# Mutating an antibody Fv against a putative Flavobacterium transcriptional regulator

The target was a putative transcriptional regulator from Flavobacterium: MKAKRKEKKISQVQFAELLFMDQSQYNRREQGHIKISDAEWIKMAKLLQVSVDEIYESDIENYQTDNKNEENKFKNTIEIIIKISIKEAQELSNKLIYLLKNNTTK

The starting Fv, numbered sequentially along each chain, was: VH: EVQLVESGGGLVQPGGSLRLSCAASGFDINNVIMHWVRQAPGKGLEWVAAISAMIDDAYYADSVKGRFTISADTSKNTAYLQMNSLRAEDTAVYYCSRRPELRALDVWGQGTLVTVSS VL: DIQMTQSPSSLSASVGDRVTITCRASQDINDSLAWYQQKPGKAPKLLIYSADNLQSGVPSRFSGSRSGTDFTLTISSLQPEDFATYYCQQGYSPLSTFGQGTKVEIK

Predicted complex (target, then binder):
Amino acid sequence: MKAKRKEKKISQVQFAELLFMDQSQYNRREQGHIKISDAEWIKMAKLLQVSVDEIYESDIENYQTDNKNEENKFKNTIEIIIKISIKEAQELSNKLIYLLKNNTTK
Amino acid sequence: EVQLVESGGGLVQPGGSLRLSCAASGFDINNVIMHWVRQAPGKGLEWVAAISAMIDDAYYADSVKGRFTISADTSKNTAYLQMNSLRAEDTAVYYCSRRPELRALDVWGQGTLVTVSS
Amino acid sequence: DIQMTQSPSSLSASVGDRVTITCRASQDINDSLAWYQQKPGKAPKLLIYSADNLQSGVPSRFSGSRSGTDFTLTISSLQPEDFATYYCQQGYSPLSTFGQGTKVEIK
């Protein structure tokens, strides 16, 4: 997430602002000190204009650095890929709901 | 040249609906939080709603939740406030404003008057 | 919701007086507090952001300070154009809130 944010040249302050999040709370998430919720992942990916799997892998890399059990790493990777796929489907659903709201008539 | 212009205010009966517009110029509404703030005659400021157009995420004051909807059309650089089930206590001047990364409302429109009366 | 308690509700002062307005947050809001000036029939104007930062174009006689959850707006030497209503606002929560306002009147 940090690397992708810097690539897009978005400051921590502006990124947190557009998420309605306090900068210190955002920084703790970016450093991996606080777990990022599923809803937060979707919003962060939307802000970066990328798929969730591009930034979710950054947290896996951080986690996998501390894990030396190859079987558990593989299982964790598969579980995260499934979670990312579900989150992408939810993001599309939210976009469709937004479009329907904009086209709703009395 | 940074400017906000509200429109769409007027007289409406209780239970009616009205849509306010806030046309922005001199900046991209995707880069800030857009806000609606209202002021009843002779009263103080009351925050109403805010939206991050970039992620389409919005928050509402309890007094308007379920009745009002804030939205943005980034192609028109315009924010909206759809007001449904209007009540007499919604009578106010409605201001739009922006919140940049400084986390304060630095630019305000001139306001548009909404009167809810029988 | 975060409550912002502003005091006094009104005050009378003379040109040249030092004026102090206080705003108390019901919980910690860090330094996420702004001060606004509003004159009758006009939109509010930002004076101070982040508790103690002066907005561009605002006279240096205005200053802000913080002590815990207590925030203060000071006008060091009141001018005729400073007779107005002043509001504090917290921007810490997505559910932003204003104080009830302080009307500064000529004595």

All structures and binding effects here were computed predictions and would need testing at the bench.

## VH Y59E + VL P94I

The candidate carrying VH Y59E + VL P94I was predicted to bind worse than the starting design, which remained the incumbent. VH Y59 in CDR-H2 and VL P94 in CDR-L3 had both rested against target F20. The mutant could not be placed reliably, so its contacts were unknown. A charged glutamate may have been a poor neighbour for that phenyl ring, but losing the rigid proline could also have mattered.

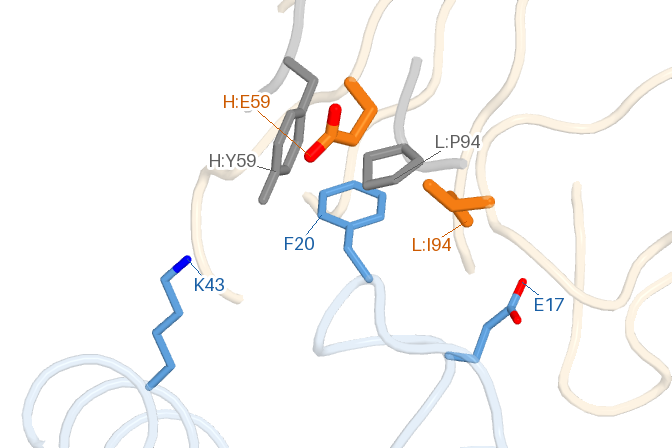
VH Y59E + VL P94I near target E17, F20 and K43, with old side chains in gray, new ones in orange and target residues in blue. Here and below, any dashes link polar atoms that lie close in one sampled model; the description keeps to bonds found in a majority of the models.

## VH D56L + Y59D

Combining VH D56L + Y59D in CDR-H2 was predicted to be severely damaging. VH D56 had made no lasting contact with the target, whereas VH Y59 had leaned on target F20. No dependable binding mode emerged. An acid had again been placed beside a hydrophobic ring, where shedding water is costly, though the leucine's share of the loss could not be separated.

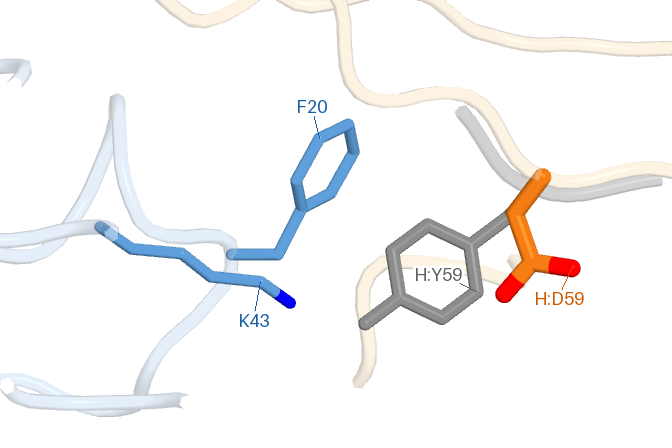
VH Y59D laid onto the earlier design's pose, beside target F20 and K43.

## VH V32T + I51F

With VH V32T + I51F, the candidate was inferior by the score. VH V32 in CDR-H1 had only grazed target L18, as VH I51 in CDR-H2 had grazed target F20, and the mutant's placement was uncertain. Such faint contacts did little to explain the result. Added polarity or bulk may have disturbed the loops themselves.

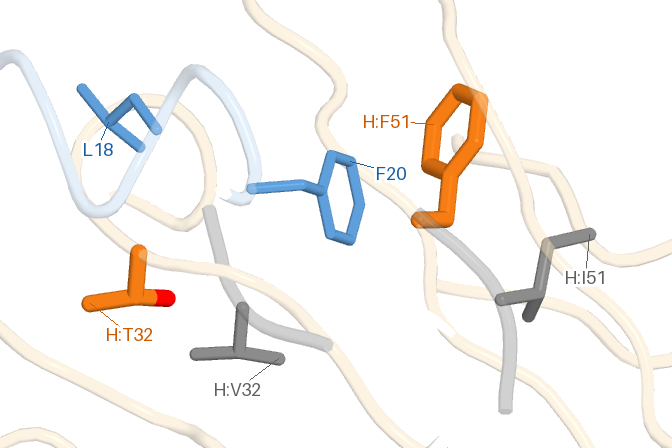
VH V32T + I51F with target L18 and F20.

## VH N31S + I55D

The VH N31S + I55D candidate was predicted to bind far worse. VH N31 in CDR-H1 had merely brushed target Q14 and L18. VH I55 in CDR-H2, however, had nestled among target L19, K43, K46 and L47, with its backbone hydrogen-bonded to K46.

Two lysines might seem to invite an aspartate, but their long hydrocarbon stems can form a greasy surface alongside leucines. Removing the isoleucine from that surface was the likelier cause, although there was no trustworthy mutant complex to inspect.

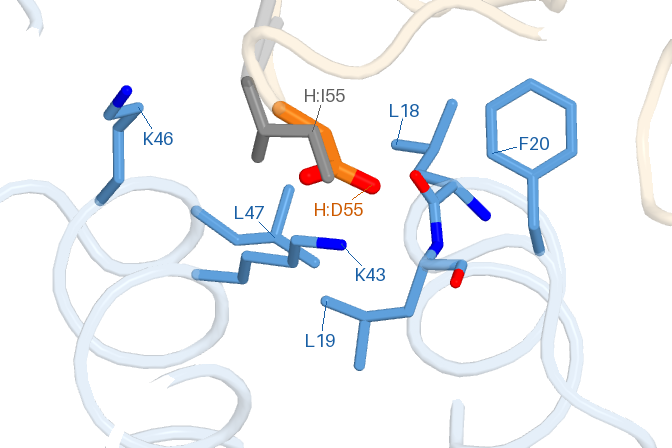
VH I55D laid onto the earlier design's pose, among target L19, K43, K46 and L47.

## VH S52F + D57Q

VH S52F + D57Q, both in CDR-H2, proved greatly inferior by the score. VH S52 had hydrogen-bonded to the backbone of target L18 while sitting against F20, and VH D57 had formed a salt bridge with target K43. The candidate found no convincing orientation. Phenylalanine had no hydroxyl for that hydrogen bond and probably needed too much room, while glutamine lacked the charge for a salt bridge.

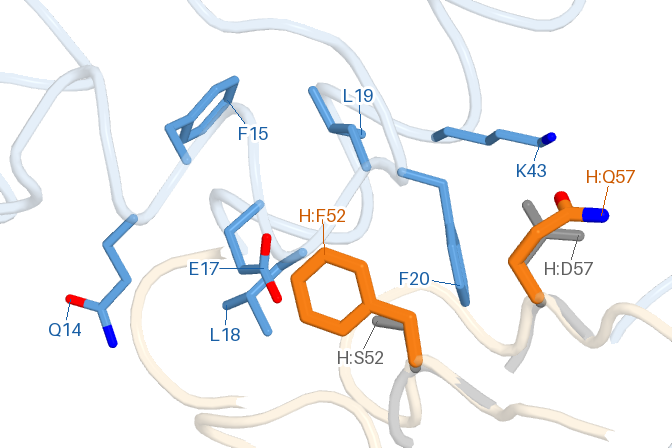
VH S52F + D57Q superimposed on the earlier design's pose, near target L18, F20 and K43.

## VH S52G + D56W

Heavy damage was predicted for VH S52G + D56W. Glycine removed the side chain that had engaged target L18 and F20, and tryptophan added bulk at a position with no consistent partner. The new contacts could not be established. Poor results with both a larger and a smaller residue suggested that VH S52 fitted closely, though each had come with a second mutation.

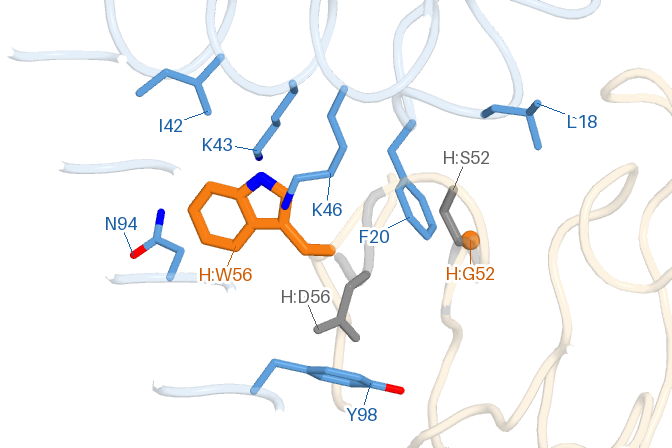
VH S52G + D56W laid onto the earlier design's pose, with target L18, F20, K43 and K46.

## VH M54L + R99S

With VH M54L + R99S, the modelled interface improved, and this candidate became the incumbent. In CDR-H2, leucine kept methionine's hydrophobic contact with target L47. In CDR-H3, arginine's salt bridge to target E17 became a hydrogen bond from serine.

Nearby, the backbones of VH L102 and R103 gained hydrogen bonds to target E17, and VH L102 settled against target V13, while VH E101 lost its hydrogen bond to target S11. The smaller serine plausibly let the loop close around the glutamate, but neither mutation was tested alone.

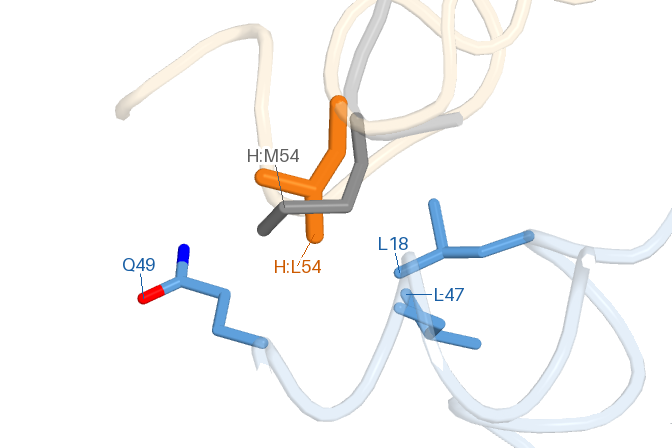
VH M54L beside target L18, L47 and Q49.

## VH S52D + Y59F

Adding VH S52D + Y59F to the new incumbent gave a candidate predicted to bind much worse. Both original residues had contacted target F20, and the mutant had no reliable placement. Phenylalanine preserved the aromatic ring at VH 59, although not the hydroxyl. Suspicion fell more on the aspartate, which put a charge where serine had fitted against target F20 and the L18 backbone.

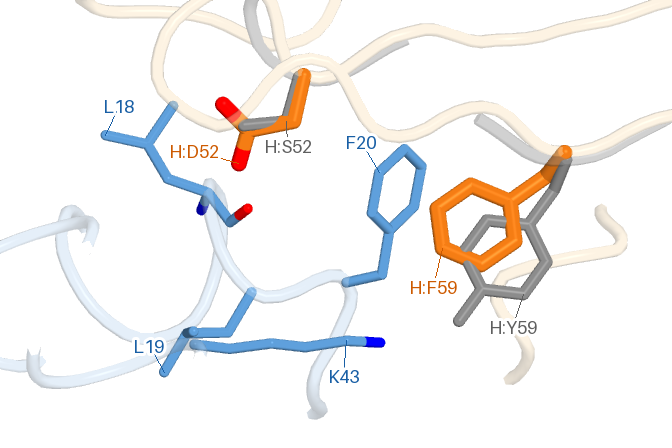
VH S52D + Y59F superimposed on the earlier design's pose, near target L18, L19, F20 and K43.

## VH A50F + R103L

The VH A50F + R103L candidate was far inferior by the score. VH A50 in CDR-H2 had lain against target F20. VH R103 in CDR-H3 had touched that ring too, while holding target E17 through a salt bridge and a backbone hydrogen bond. The new complex was too uncertain to interpret, but leucine could not supply the charge, and phenylalanine may have overfilled the space of a methyl group.

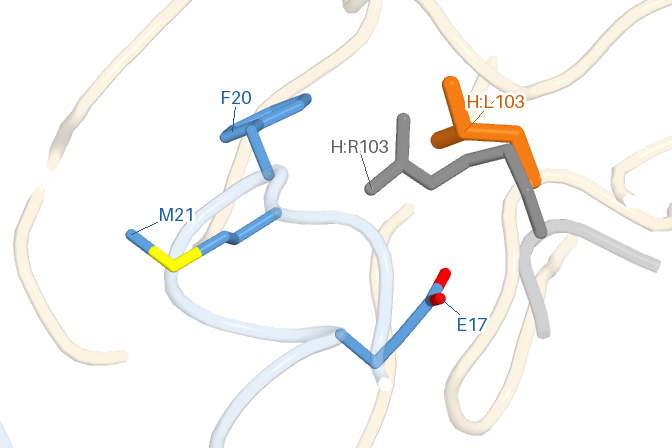
VH R103L laid onto the earlier design's pose, with target E17, F20 and M21.

## VH S99N + VL Y92R

After VH S99N + VL Y92R, the modelled interface deteriorated. Asparagine still hydrogen-bonded to target E17. In CDR-L3, tyrosine had lain against target D22, which the arginine scarcely reached despite its complementary charge.

VH E101 and L102 lost contact with target V13, and the VH L102 backbone let go of target E17. New contacts from VH N31 and E101 to target Q14, and from VH L54 to target Q49, apparently did not compensate. The pattern suggested a shift in CDR-H3.

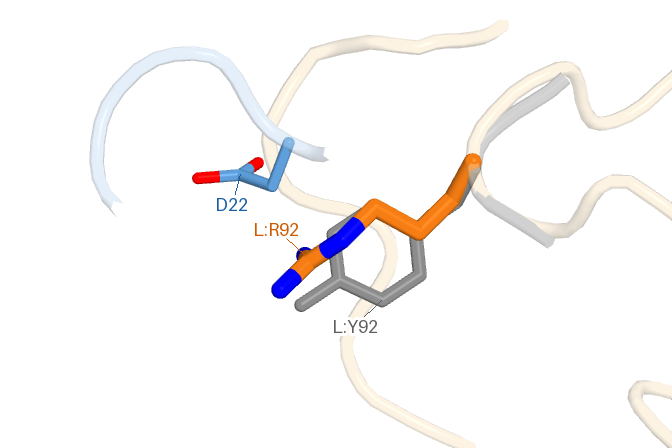
VL Y92R beside target D22, with the old binder laid onto the new pose.

## VH P100R + VL S32R

VH P100R + VL S32R was predicted to be tolerated, with about the same result as the incumbent, and was not carried forward. At VH 100 in CDR-H3, arginine skimmed target Q14 and E17 just as proline had. At VL 32 in CDR-L1, serine's hydrogen bond to target D22 became a salt bridge with close side-chain contact. VH R103 also gained a hydrogen bond to the backbone of target E17. The cost of desolvating and ordering an arginine may have cancelled these gains.

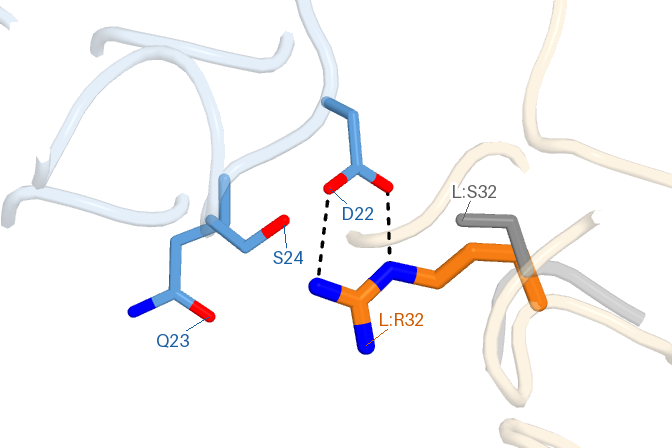
VL S32R with target D22, Q23 and S24.

## VH I33V + A58T

The VH I33V + A58T candidate was predicted to bind better and took over as the incumbent. In CDR-H1, valine retained isoleucine's contacts with target E17 and F20 but lost L18. VH 58 in CDR-H2 had no persistent target contact as either alanine or threonine.

The gains lay elsewhere: VH R103 now rested against target M21 and D22, and VL S32 also pressed against D22. Trimming VH 33 may have let the target seat differently, or the threonine may have acted indirectly through its loop.

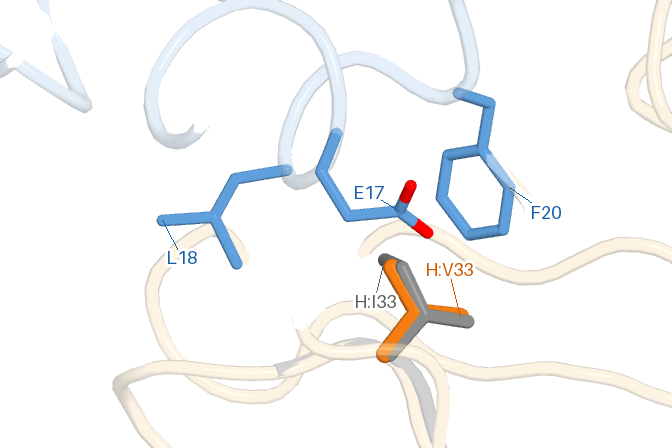
VH I33V near target E17, L18 and F20, with the old binder laid onto the new pose.

## VH Y59P + E101G

Introducing VH Y59P + E101G was predicted to be advantageous, so both mutations joined the incumbent. Proline stayed against target F20, although it gave up a hydrogen bond that tyrosine had by then formed with target K43. In CDR-H3, glutamate had contacted target V13, whereas glycine only brushed V13 and E17.

VH V33 reached target L18 and VL Y92 gained a hydrogen bond to target Q25, while VL S32 lost its close packing with target D22. VH 59 evidently did not need an aromatic ring. Altered loop geometry, or removal of an acid near target E17, could have supplied the benefit.

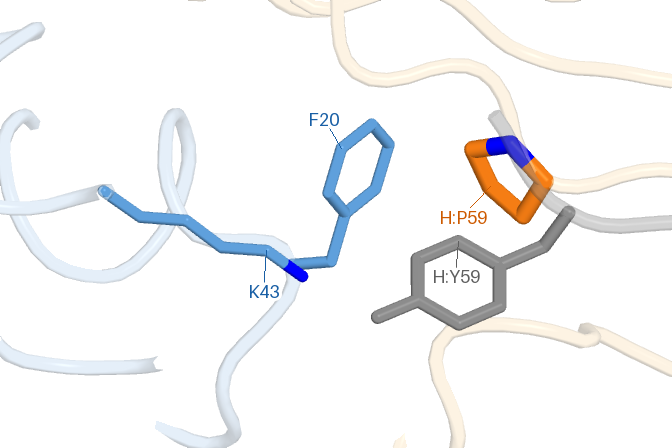
VH Y59P beside target F20 and K43.

## VH V33R + S99R

With VH V33R + S99R, the modelled interface deteriorated sharply. Valine had touched target E17, L18 and F20, and serine had hydrogen-bonded to E17. Both arginines formed salt bridges with that glutamate. VH R33 also bonded to its backbone and kept contact with target F20, though not L18.

However, VH L102 lost its backbone hydrogen bond to target E17 and its contacts with V13 and Q23, while VH L54 picked up target Q49. The long side chains probably crowded CDR-H3 out of a better arrangement, consistent with the earlier gain when VH R99 was replaced.

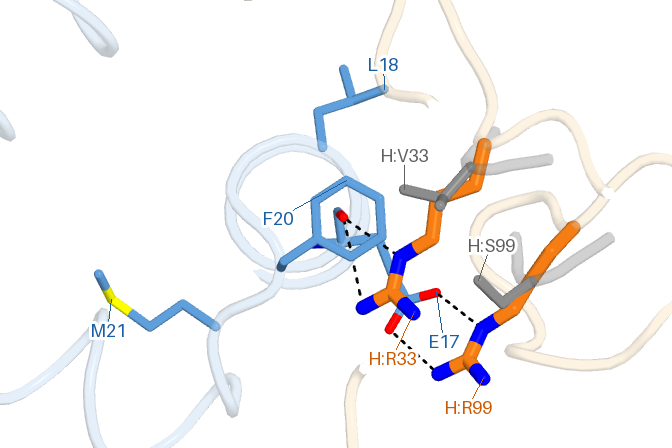
VH V33R + S99R with target E17, L18, F20 and M21.

## VH A50S + S52G

The VH A50S + S52G candidate was inferior by the score, and the incumbent stood. Serine at VH 50 still met target F20, as alanine had. Glycine at VH 52 hardly touched the ring and lost the hydrogen bond to the backbone of target L18. That loss fitted the other results at VH 52, though a new hydroxyl beside the ring may also have hurt.

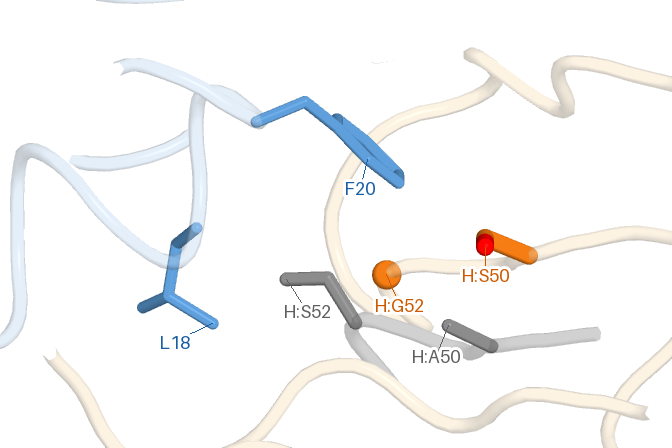
VH A50S + S52G beside target L18 and F20.

## VH I33V + M54L + A58T + Y59P + R99S + E101G

The best design overall combined these VH mutations with an unchanged VL: VH: EVQLVESGGGLVQPGGSLRLSCAASGFDINNVVMHWVRQAPGKGLEWVAAISALIDDTPYADSVKGRFTISADTSKNTAYLQMNSLRAEDTAVYYCSRSPGLRALDVWGQGTLVTVSS VL: DIQMTQSPSSLSASVGDRVTITCRASQDINDSLAWYQQKPGKAPKLLIYSADNLQSGVPSRFSGSRSGTDFTLTISSLQPEDFATYYCQQGYSPLSTFGQGTKVEIK

It was predicted to bind far better than the starting Fv, with moderate confidence in the modelled interface.

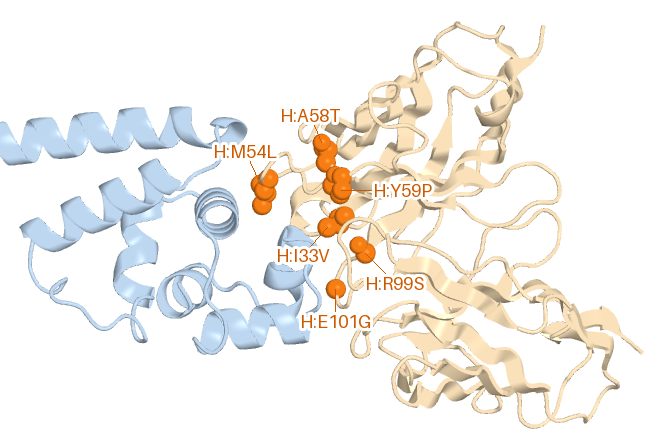
The whole final complex, with the target in pale blue, the binder in pale orange and side chains that differ from the start as orange spheres.

## What the predictions favored

The predictions favored a close, mostly nonpolar fit around target F20, supplied by compact residues including VH V33, A50 and P59 and VL P94. VH S52 added a hydrogen bond to the target L18 backbone, and every candidate that replaced it fared worse. Alongside, aliphatic VH L54 and I55 covered the patch formed by target K43, K46 and L47, while acidic VH D57 paired with K43.

Target E17 was best served by a small hydrogen-bonding residue at VH 99, the charge of VH R103 and the backbones of VH L102 and R103, with the leucine against target V13 and Q23. VL N30 and S32 offered hydrogen bonds to target D22, and aromatic VL Y92 engaged target D22 and Q25.

Because mutations came in pairs, the lessons about single positions remained inferences. The changes to avoid appeared to be acids at VH 52, 55 or 59, bulky rings at VH 50 or 52, and extra arginines around target E17, whose salt bridges came with a poorer modelled fit for CDR-H3.